Engineer: A lone aspartate sits among lysines, arginines and hydrophobic residues at this helical site on bacterial small ribosomal subunit protein bS20. The binder is an antibody Fv, with its heavy chain (HC) and light chain (LC) each numbered sequentially.

Target: MARHKSTEKRDRQSQKKRLSNRSVKSKIRTLTKHVIEALEKGDTETARKALAGAVPAIDKAGGKGIFHKKTASRKVSRLVRKVTAVKT

Starting design: VH: EVKLVESGGGLVQPGGSLRLACATSGFTFSDYYMSWVRQPPGKALEWLGFIRSKSDGETTEYSASVKGRFTISRDNSQSSLYLQMNTLRAEDSATYYCARGLGYTGYFLAYWGQGTLVTVSA VL: DIVMTQSPSSLAVSAGEKVTMNCKSSQSLLYNKEEEVRLAWYQQKPGQSPKLLIYWAIVQASGVPDRFTGSGSGTDFALTISSVQAEDLAVYYCKQSGDKHTFGGGTKLEIK

Predicted starting complex, target first:
């Protein structure tokens, strides 16, 4: 029975993309957690520094289509609002 | 390395026209909104408008001060941005900057050219 | 159009002092259901092109010193420099990027 090589190639490429997307999403969850943990400790300066790392990563993921651009914008906006709510 | 270089500035009489260019390199030009900002000598920055990315339809937005007189266009094959300025007035005298956003939109202008000077005088 | 009003128009301080400059918008900068704050701060040193300092009102851009802090929401925003240095001599602009984009008039910072 002849094997359809183009179908197998698509399956492998689709799996690699899903794994890469999960890695980026996992990284963003970690970066977001660092912001939240700093806020919970009341460490405003650490939270702002962590935010400066998290926001570019979320924006980049939106640009690459890992998130829809509105989803990426919403994630950034929510995180910024949490840090802004802490009085300086 | 993202690079933006404006050209085409110079001296022009009131009522005249001038076309500015912004040559770009170091990024996929068609993926990004591109913006024009000007600054009269000794005065504040003024946003003039932008042109959207290819995927967002290459539509334009303009400030009220230049709408109808200025036209922003792009050539994605040449990675170049343009500003056509018509019906120039003395108050259009300024340094003109092209700029690109930090992300793909033009909300936060992270990359700027050196500027090109336009002088409108009799 | 949204008018951005900066205050003061200029100020002079000694090196090491804390500086706060203000930016007020004529209407709220909450542009959608997610209430995005499309407010940025730019630094323009003499003879140079503008440099992005702060975006999303509070996020430091890459390479910006920690002494620069953005704050505020709604209509009232501030840029704070915790310990001013000689190289901070510049004009500072706020900019909103909502329906149309508008810059404030600028705050000129001088070091005594």

Analyst: Structures here are predicted, and each edit's effect is inferred from how a model rates the interface, with nothing measured. Every mutant is built on and compared with the best design so far, the reference.

Engineer: What do LC E35Q and I58Q do? Glu35 forms a salt bridge with target Arg81, and Ile58 rests against target Leu51, Val80 and Val83.

Analyst: Predicted affinity falls sharply, and no reliable binding arrangement emerges. Removing a charge pair or putting an amide on a hydrophobic patch could each be responsible.

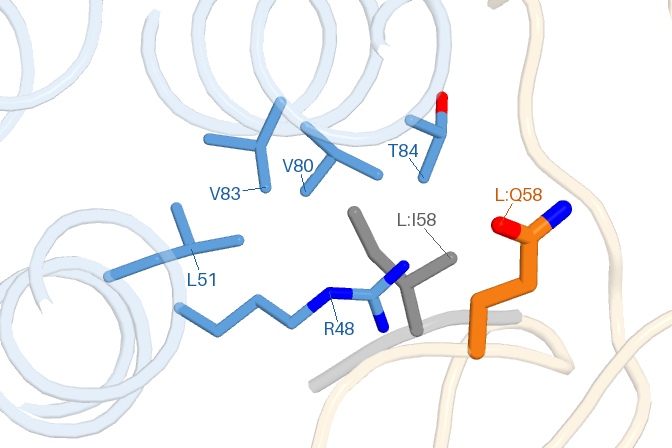
LC I58Q near target Arg48, Leu51, Val80, Val83 and Thr84, with the old side chain gray, the new one orange and target residues blue. Dashes in these pictures mark polar contacts in a single prediction; a bond that most other predictions lack is treated as absent in the text.

Engineer: And LC E36K? Glu36 hydrogen-bonds to target Ser73.

Analyst: The predicted effect is negative. Lysine only grazes target Ser73 and Ser77, although LC Val59 gains contact with target Ala52. Losing the hydrogen bond and adding positive charge beside a basic surface probably both cost something.

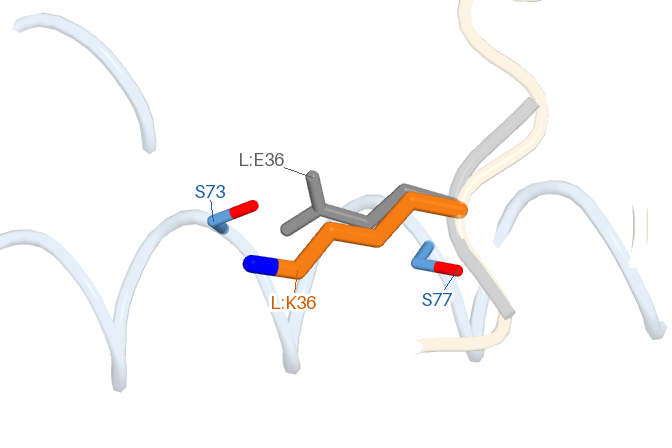
LC E36K beside target Ser73 and Ser77.

Engineer: How about LC E35V with Y55F? Glu35 pairs with target Arg81, and the framework residue Tyr55 lies against target Val55.

Analyst: The modelled interaction gets much weaker, leaving the antibody's placement uncertain. The lost salt bridge is a plausible cause, but the missing tyrosine hydroxyl could matter too.

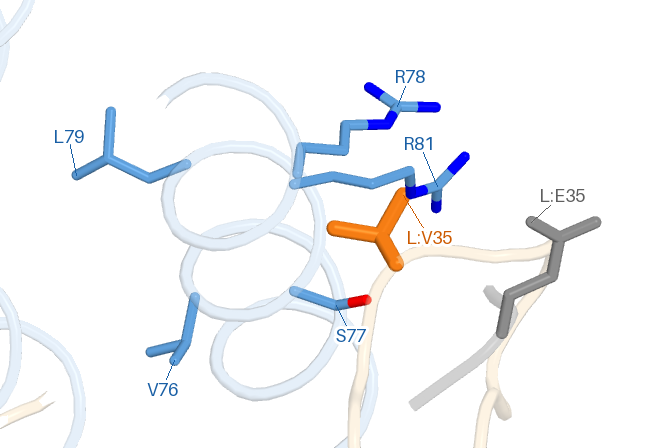
LC E35V, overlaid on the reference pose, near target Val76, Ser77 and Arg81.

Engineer: HC Asp56 makes a salt bridge with target Lys69. What happens with D56W?

Analyst: It is expected to hurt badly, and the new contacts cannot be trusted. A bulky indole is probably a poor substitute for a small polar partner to that lysine.

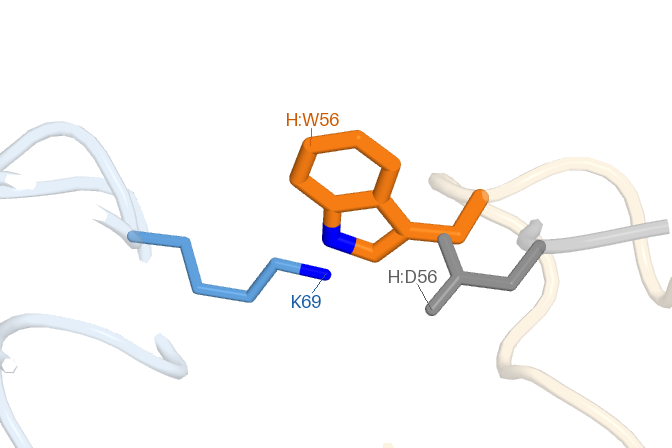
HC D56W beside target Lys69.

Engineer: What about LC R38N? Arg38 has no consistent contact with the target.

Analyst: Predicted affinity falls steeply, with no dependable pose. The contacts don't explain this; the arginine might support the surrounding loops.

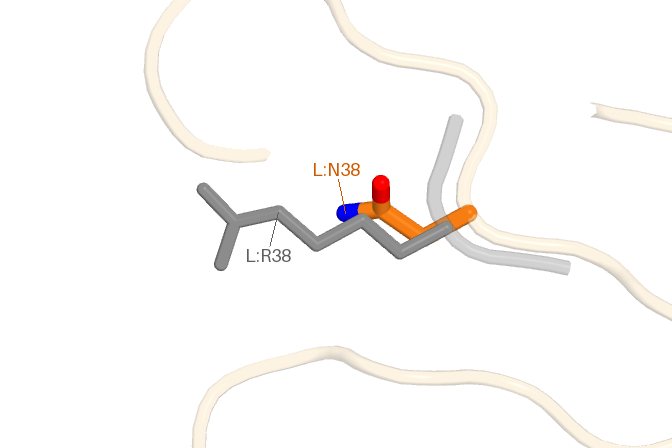
LC R38N, with no target residue near enough to draw.

Engineer: Suppose HC Y104K comes with LC E34V, E35Y and Y55H. On the target, Tyr104 touches Lys69, Glu34 touches Arg74 and has a backbone hydrogen bond with Ser77, Glu35 pairs with Arg81, and Tyr55 meets Val55.

Analyst: The predicted effect is strongly negative, and the complex is poorly defined. Dropping acids while adding a lysine may suit this basic target poorly, though no single edit can be blamed.

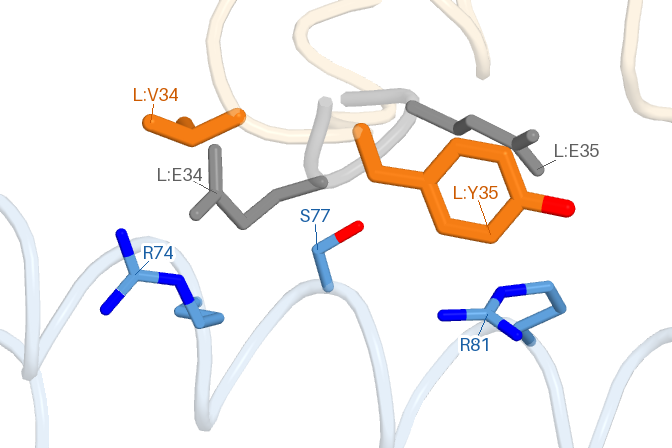
LC E35Y and E34V near target Arg74, Ser77 and Arg81.

Engineer: What of LC Y55M, I58L, V59F and Q60F? Tyr55, Ile58 and Val59 together cover target Leu51, Val55, Val80 and Val83, while Gln60 brushes target Ala52.

Analyst: The modelled interaction gets far weaker, with no convincing placement. The replacements are all hydrophobic, which suggests that this patch also demands the right shape.

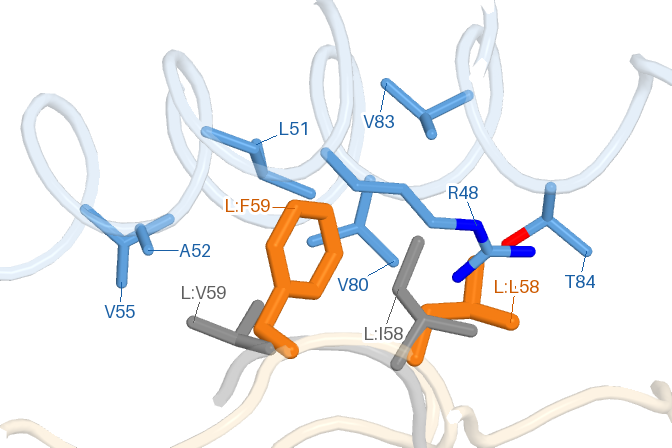
LC V59F and I58L, overlaid on the reference pose, near target Leu51, Ala52, Val55, Val80 and Val83.

Engineer: And LC V59A alone? Val59 sits against target Leu51 and Val55.

Analyst: That is expected to hurt greatly, and the pose becomes unreliable. Alanine is probably too short to fill the space against those side chains.

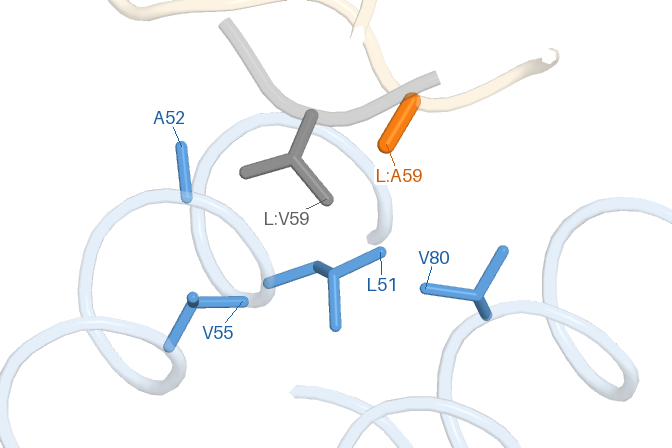
LC V59A near target Leu51, Ala52, Val55 and Val80.

Engineer: What does HC A110D do? Ala110, in CDR-H3, makes no consistent target contact.

Analyst: Predicted affinity rises, so this mutant becomes the reference. Asp110 has no steady target partner either, and the backbone hydrogen bond between LC Gly70 and target Arg48 disappears. Contacts don't account for the gain; loop shape or overall charge might.

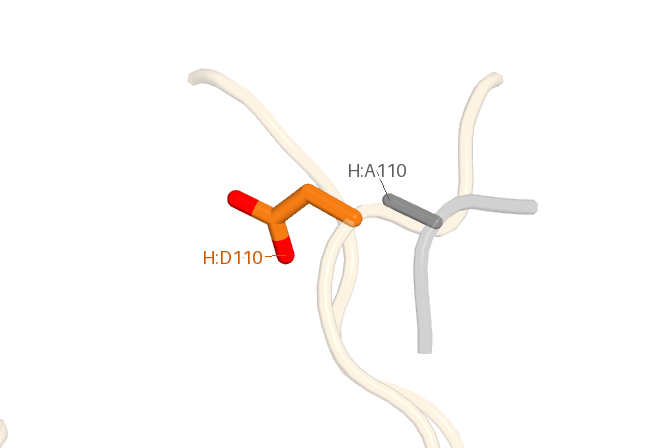
HC A110D, with no target residue near enough to draw.

Engineer: How does HC D31N fare? Asp31 also lacks a steady target partner.

Analyst: Predicted affinity is essentially unchanged, and the reference keeps Asp31. Asparagine finds no lasting contact, and HC Tyr104 loses the packing it has on target Gly63 in the reference, apparently at little cost.

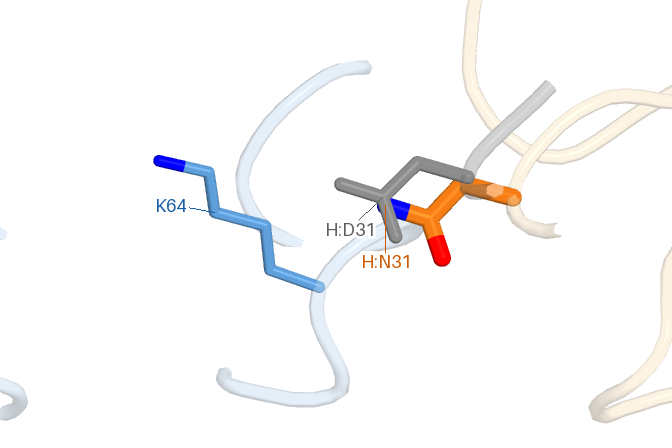
HC D31N near target Lys64.

Engineer: Consider HC Y33N and G103N with LC E34N and Y55K. Tyr33 has no regular target contact, Gly103 skims target Asp59, Glu34 now just brushes target Ser77, and Tyr55 meets target Val55.

Analyst: The predicted effect is heavily negative, with no trustworthy arrangement. A lysine facing the target's valine is one suspect, but the edits can't be separated.

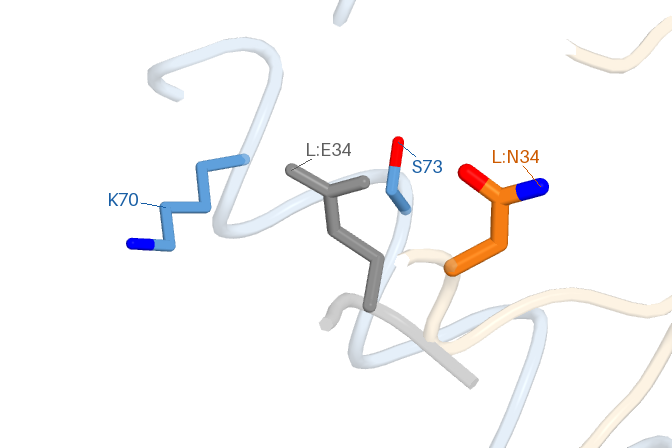
LC E34N, overlaid on the reference pose, near target Lys70 and Ser73.

Engineer: And HC S55Y, G103N and Y104P with LC Y55L? HC Ser55 and Gly103 lightly touch target Gly63 and Asp59 respectively, HC Tyr104 rests on Gly63, and LC Tyr55 on target Val55.

Analyst: Predicted affinity falls a long way, and the contacts are unresolved. Proline may distort CDR-H3, though any of the other edits could contribute.

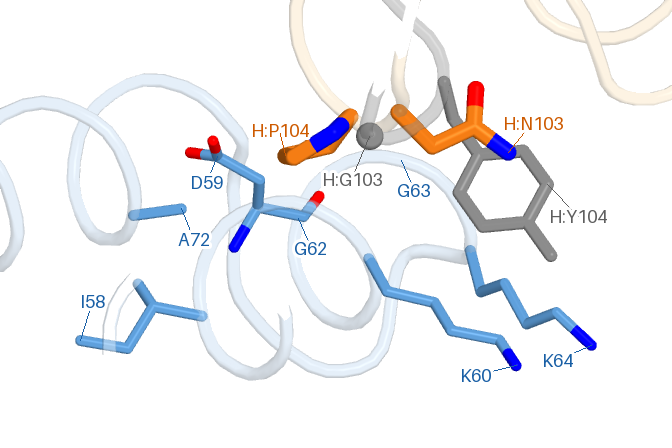
HC Y104P and G103N, overlaid on the reference pose, near target Asp59, Gly62, Gly63 and Lys64.

Engineer: What about LC I58L by itself? In this reference, Ile58 contacts target Leu51, Val80, Val83 and Thr84.

Analyst: The modelled interaction gets much weaker. Leucine loses target Val83 while keeping the other contacts. Since the side chains are isomers, isoleucine's branching near the backbone seems to be what fits.

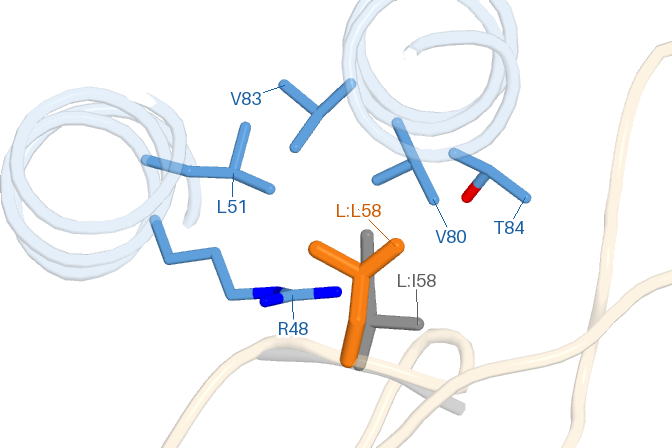
LC I58L near target Leu51, Val80, Val83 and Thr84.

Engineer: HC Ser55 only grazes target Gly63. What does S55T do?

Analyst: The predicted effect is about neutral, so serine stays. Threonine makes no steady contact, and there was probably little to lose.

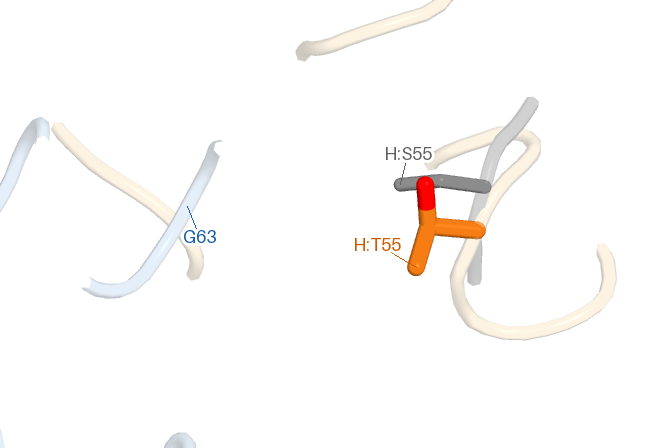
HC S55T beside target Gly63.

Engineer: How about HC D56F, replacing the aspartate that pairs with target Lys69?

Analyst: It is expected to hurt. Phenylalanine lies against the lysine, but that packing apparently cannot replace a polar interaction with its charged tip.

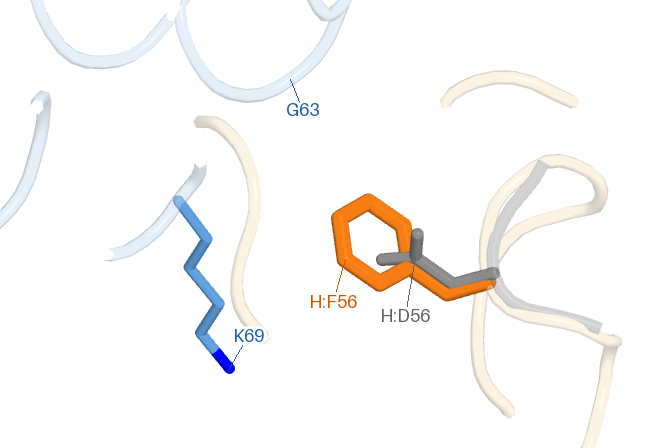
HC D56F near target Gly63 and Lys69.

Engineer: What happens with HC G103Y and L109P? Gly103 scarcely reaches target Asp59, and Leu109 has no consistent target contact.

Analyst: The modelled interaction gets stronger, and both edits join A110D in the reference. Tyr103 lies across target Pro56, Asp59 and Lys60, while Pro109 has no steady partner. The ring's added surface is a likely reason, though proline may also shape the loop.

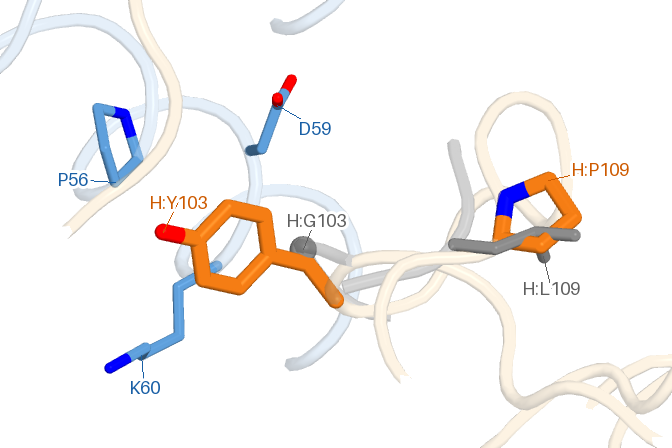
HC G103Y and L109P with target Pro56, Asp59 and Lys60.

Engineer: And HC D56N and Y104T with LC L29S and K100S? Asp56 pairs with target Lys69, Tyr104 now rests on target Gly63 and Lys64, and neither LC residue steadily touches the target.

Analyst: The predicted effect is positive, and all four edits carry forward. HC Asn56 hydrogen-bonds to target Lys69. HC Thr104 nestles against target Asp59 and Gly62, with hydrogen bonding to Asp59 that also involves backbone. The LC serines make no steady contact.

Nearby, HC Leu102 now touches target Asp59, and HC Tyr103 gains a backbone hydrogen bond to it while leaving target Pro56. HC Asp31 forms a salt bridge with target Lys64. The smaller threonine may let the loop settle closer, but no edit's contribution is isolated.

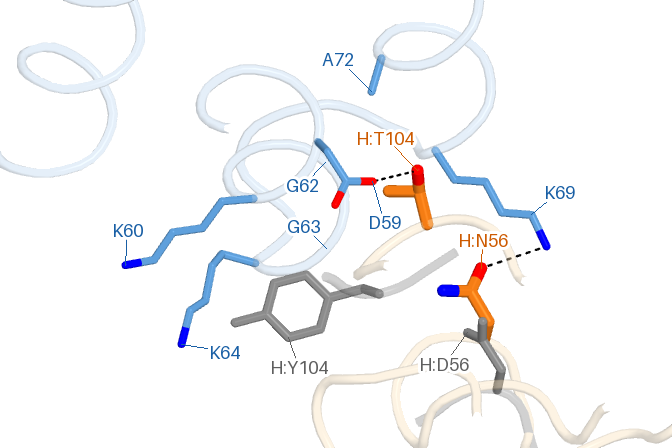
HC Y104T and D56N near target Asp59, Gly62, Gly63, Lys64 and Lys69.

Engineer: Which design comes out best overall?

Analyst: That mutant, carrying HC D56N, G103Y, Y104T, L109P and A110D with LC L29S and K100S. Its predicted affinity is far above the starting design's, and its interface is modelled with confidence.

Final design: VH: EVKLVESGGGLVQPGGSLRLACATSGFTFSDYYMSWVRQPPGKALEWLGFIRSKSNGETTEYSASVKGRFTISRDNSQSSLYLQMNTLRAEDSATYYCARGLYTTGYFPDYWGQGTLVTVSA VL: DIVMTQSPSSLAVSAGEKVTMNCKSSQSSLYNKEEEVRLAWYQQKPGQSPKLLIYWAIVQASGVPDRFTGSGSGTDFALTISSVQAEDLAVYYCKQSGDSHTFGGGTKLEIK

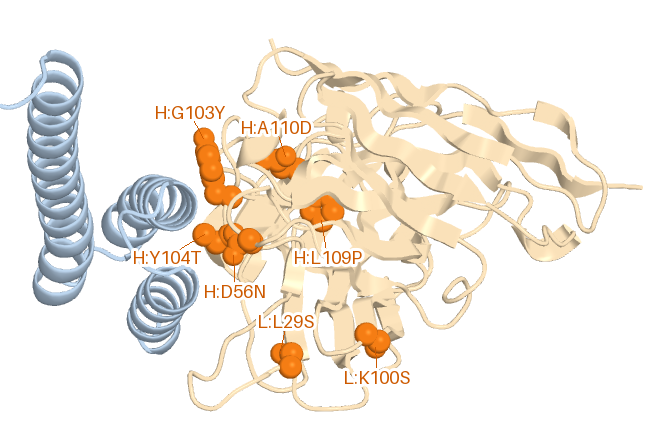
The whole final complex, with the target pale blue, the binder pale orange and side chains that differ from the start as orange spheres.

Engineer: So what does this target want from a binder?

Analyst: The predictions favor closely fitted hydrophobic side chains over target Leu51, Val55, Val76, Val80 and Val83, supplied by LC Tyr55, Trp56, Ile58 and Val59. The evidence is clearest for the beta-branched Ile58 and Val59.

They also favor acidic or polar partners around that patch: LC Glu34, Glu35, Glu36 and Asp66 for target Ser77, Arg81, Ser73 and Lys49 respectively, HC Asp31 for target Lys64, and aspartate or asparagine at HC 56 for target Lys69. At target Asp59, the favored CDR-H3 combines packing and hydrogen bonds through HC Leu102, Tyr103 and Thr104, though its edits there come only in groups.

The predictions argue against aromatics at HC 56, lysine at LC 36, shortening LC Val59, rebranching LC Ile58, and swapping LC Arg38 for asparagine, even though that arginine has no steady target contact.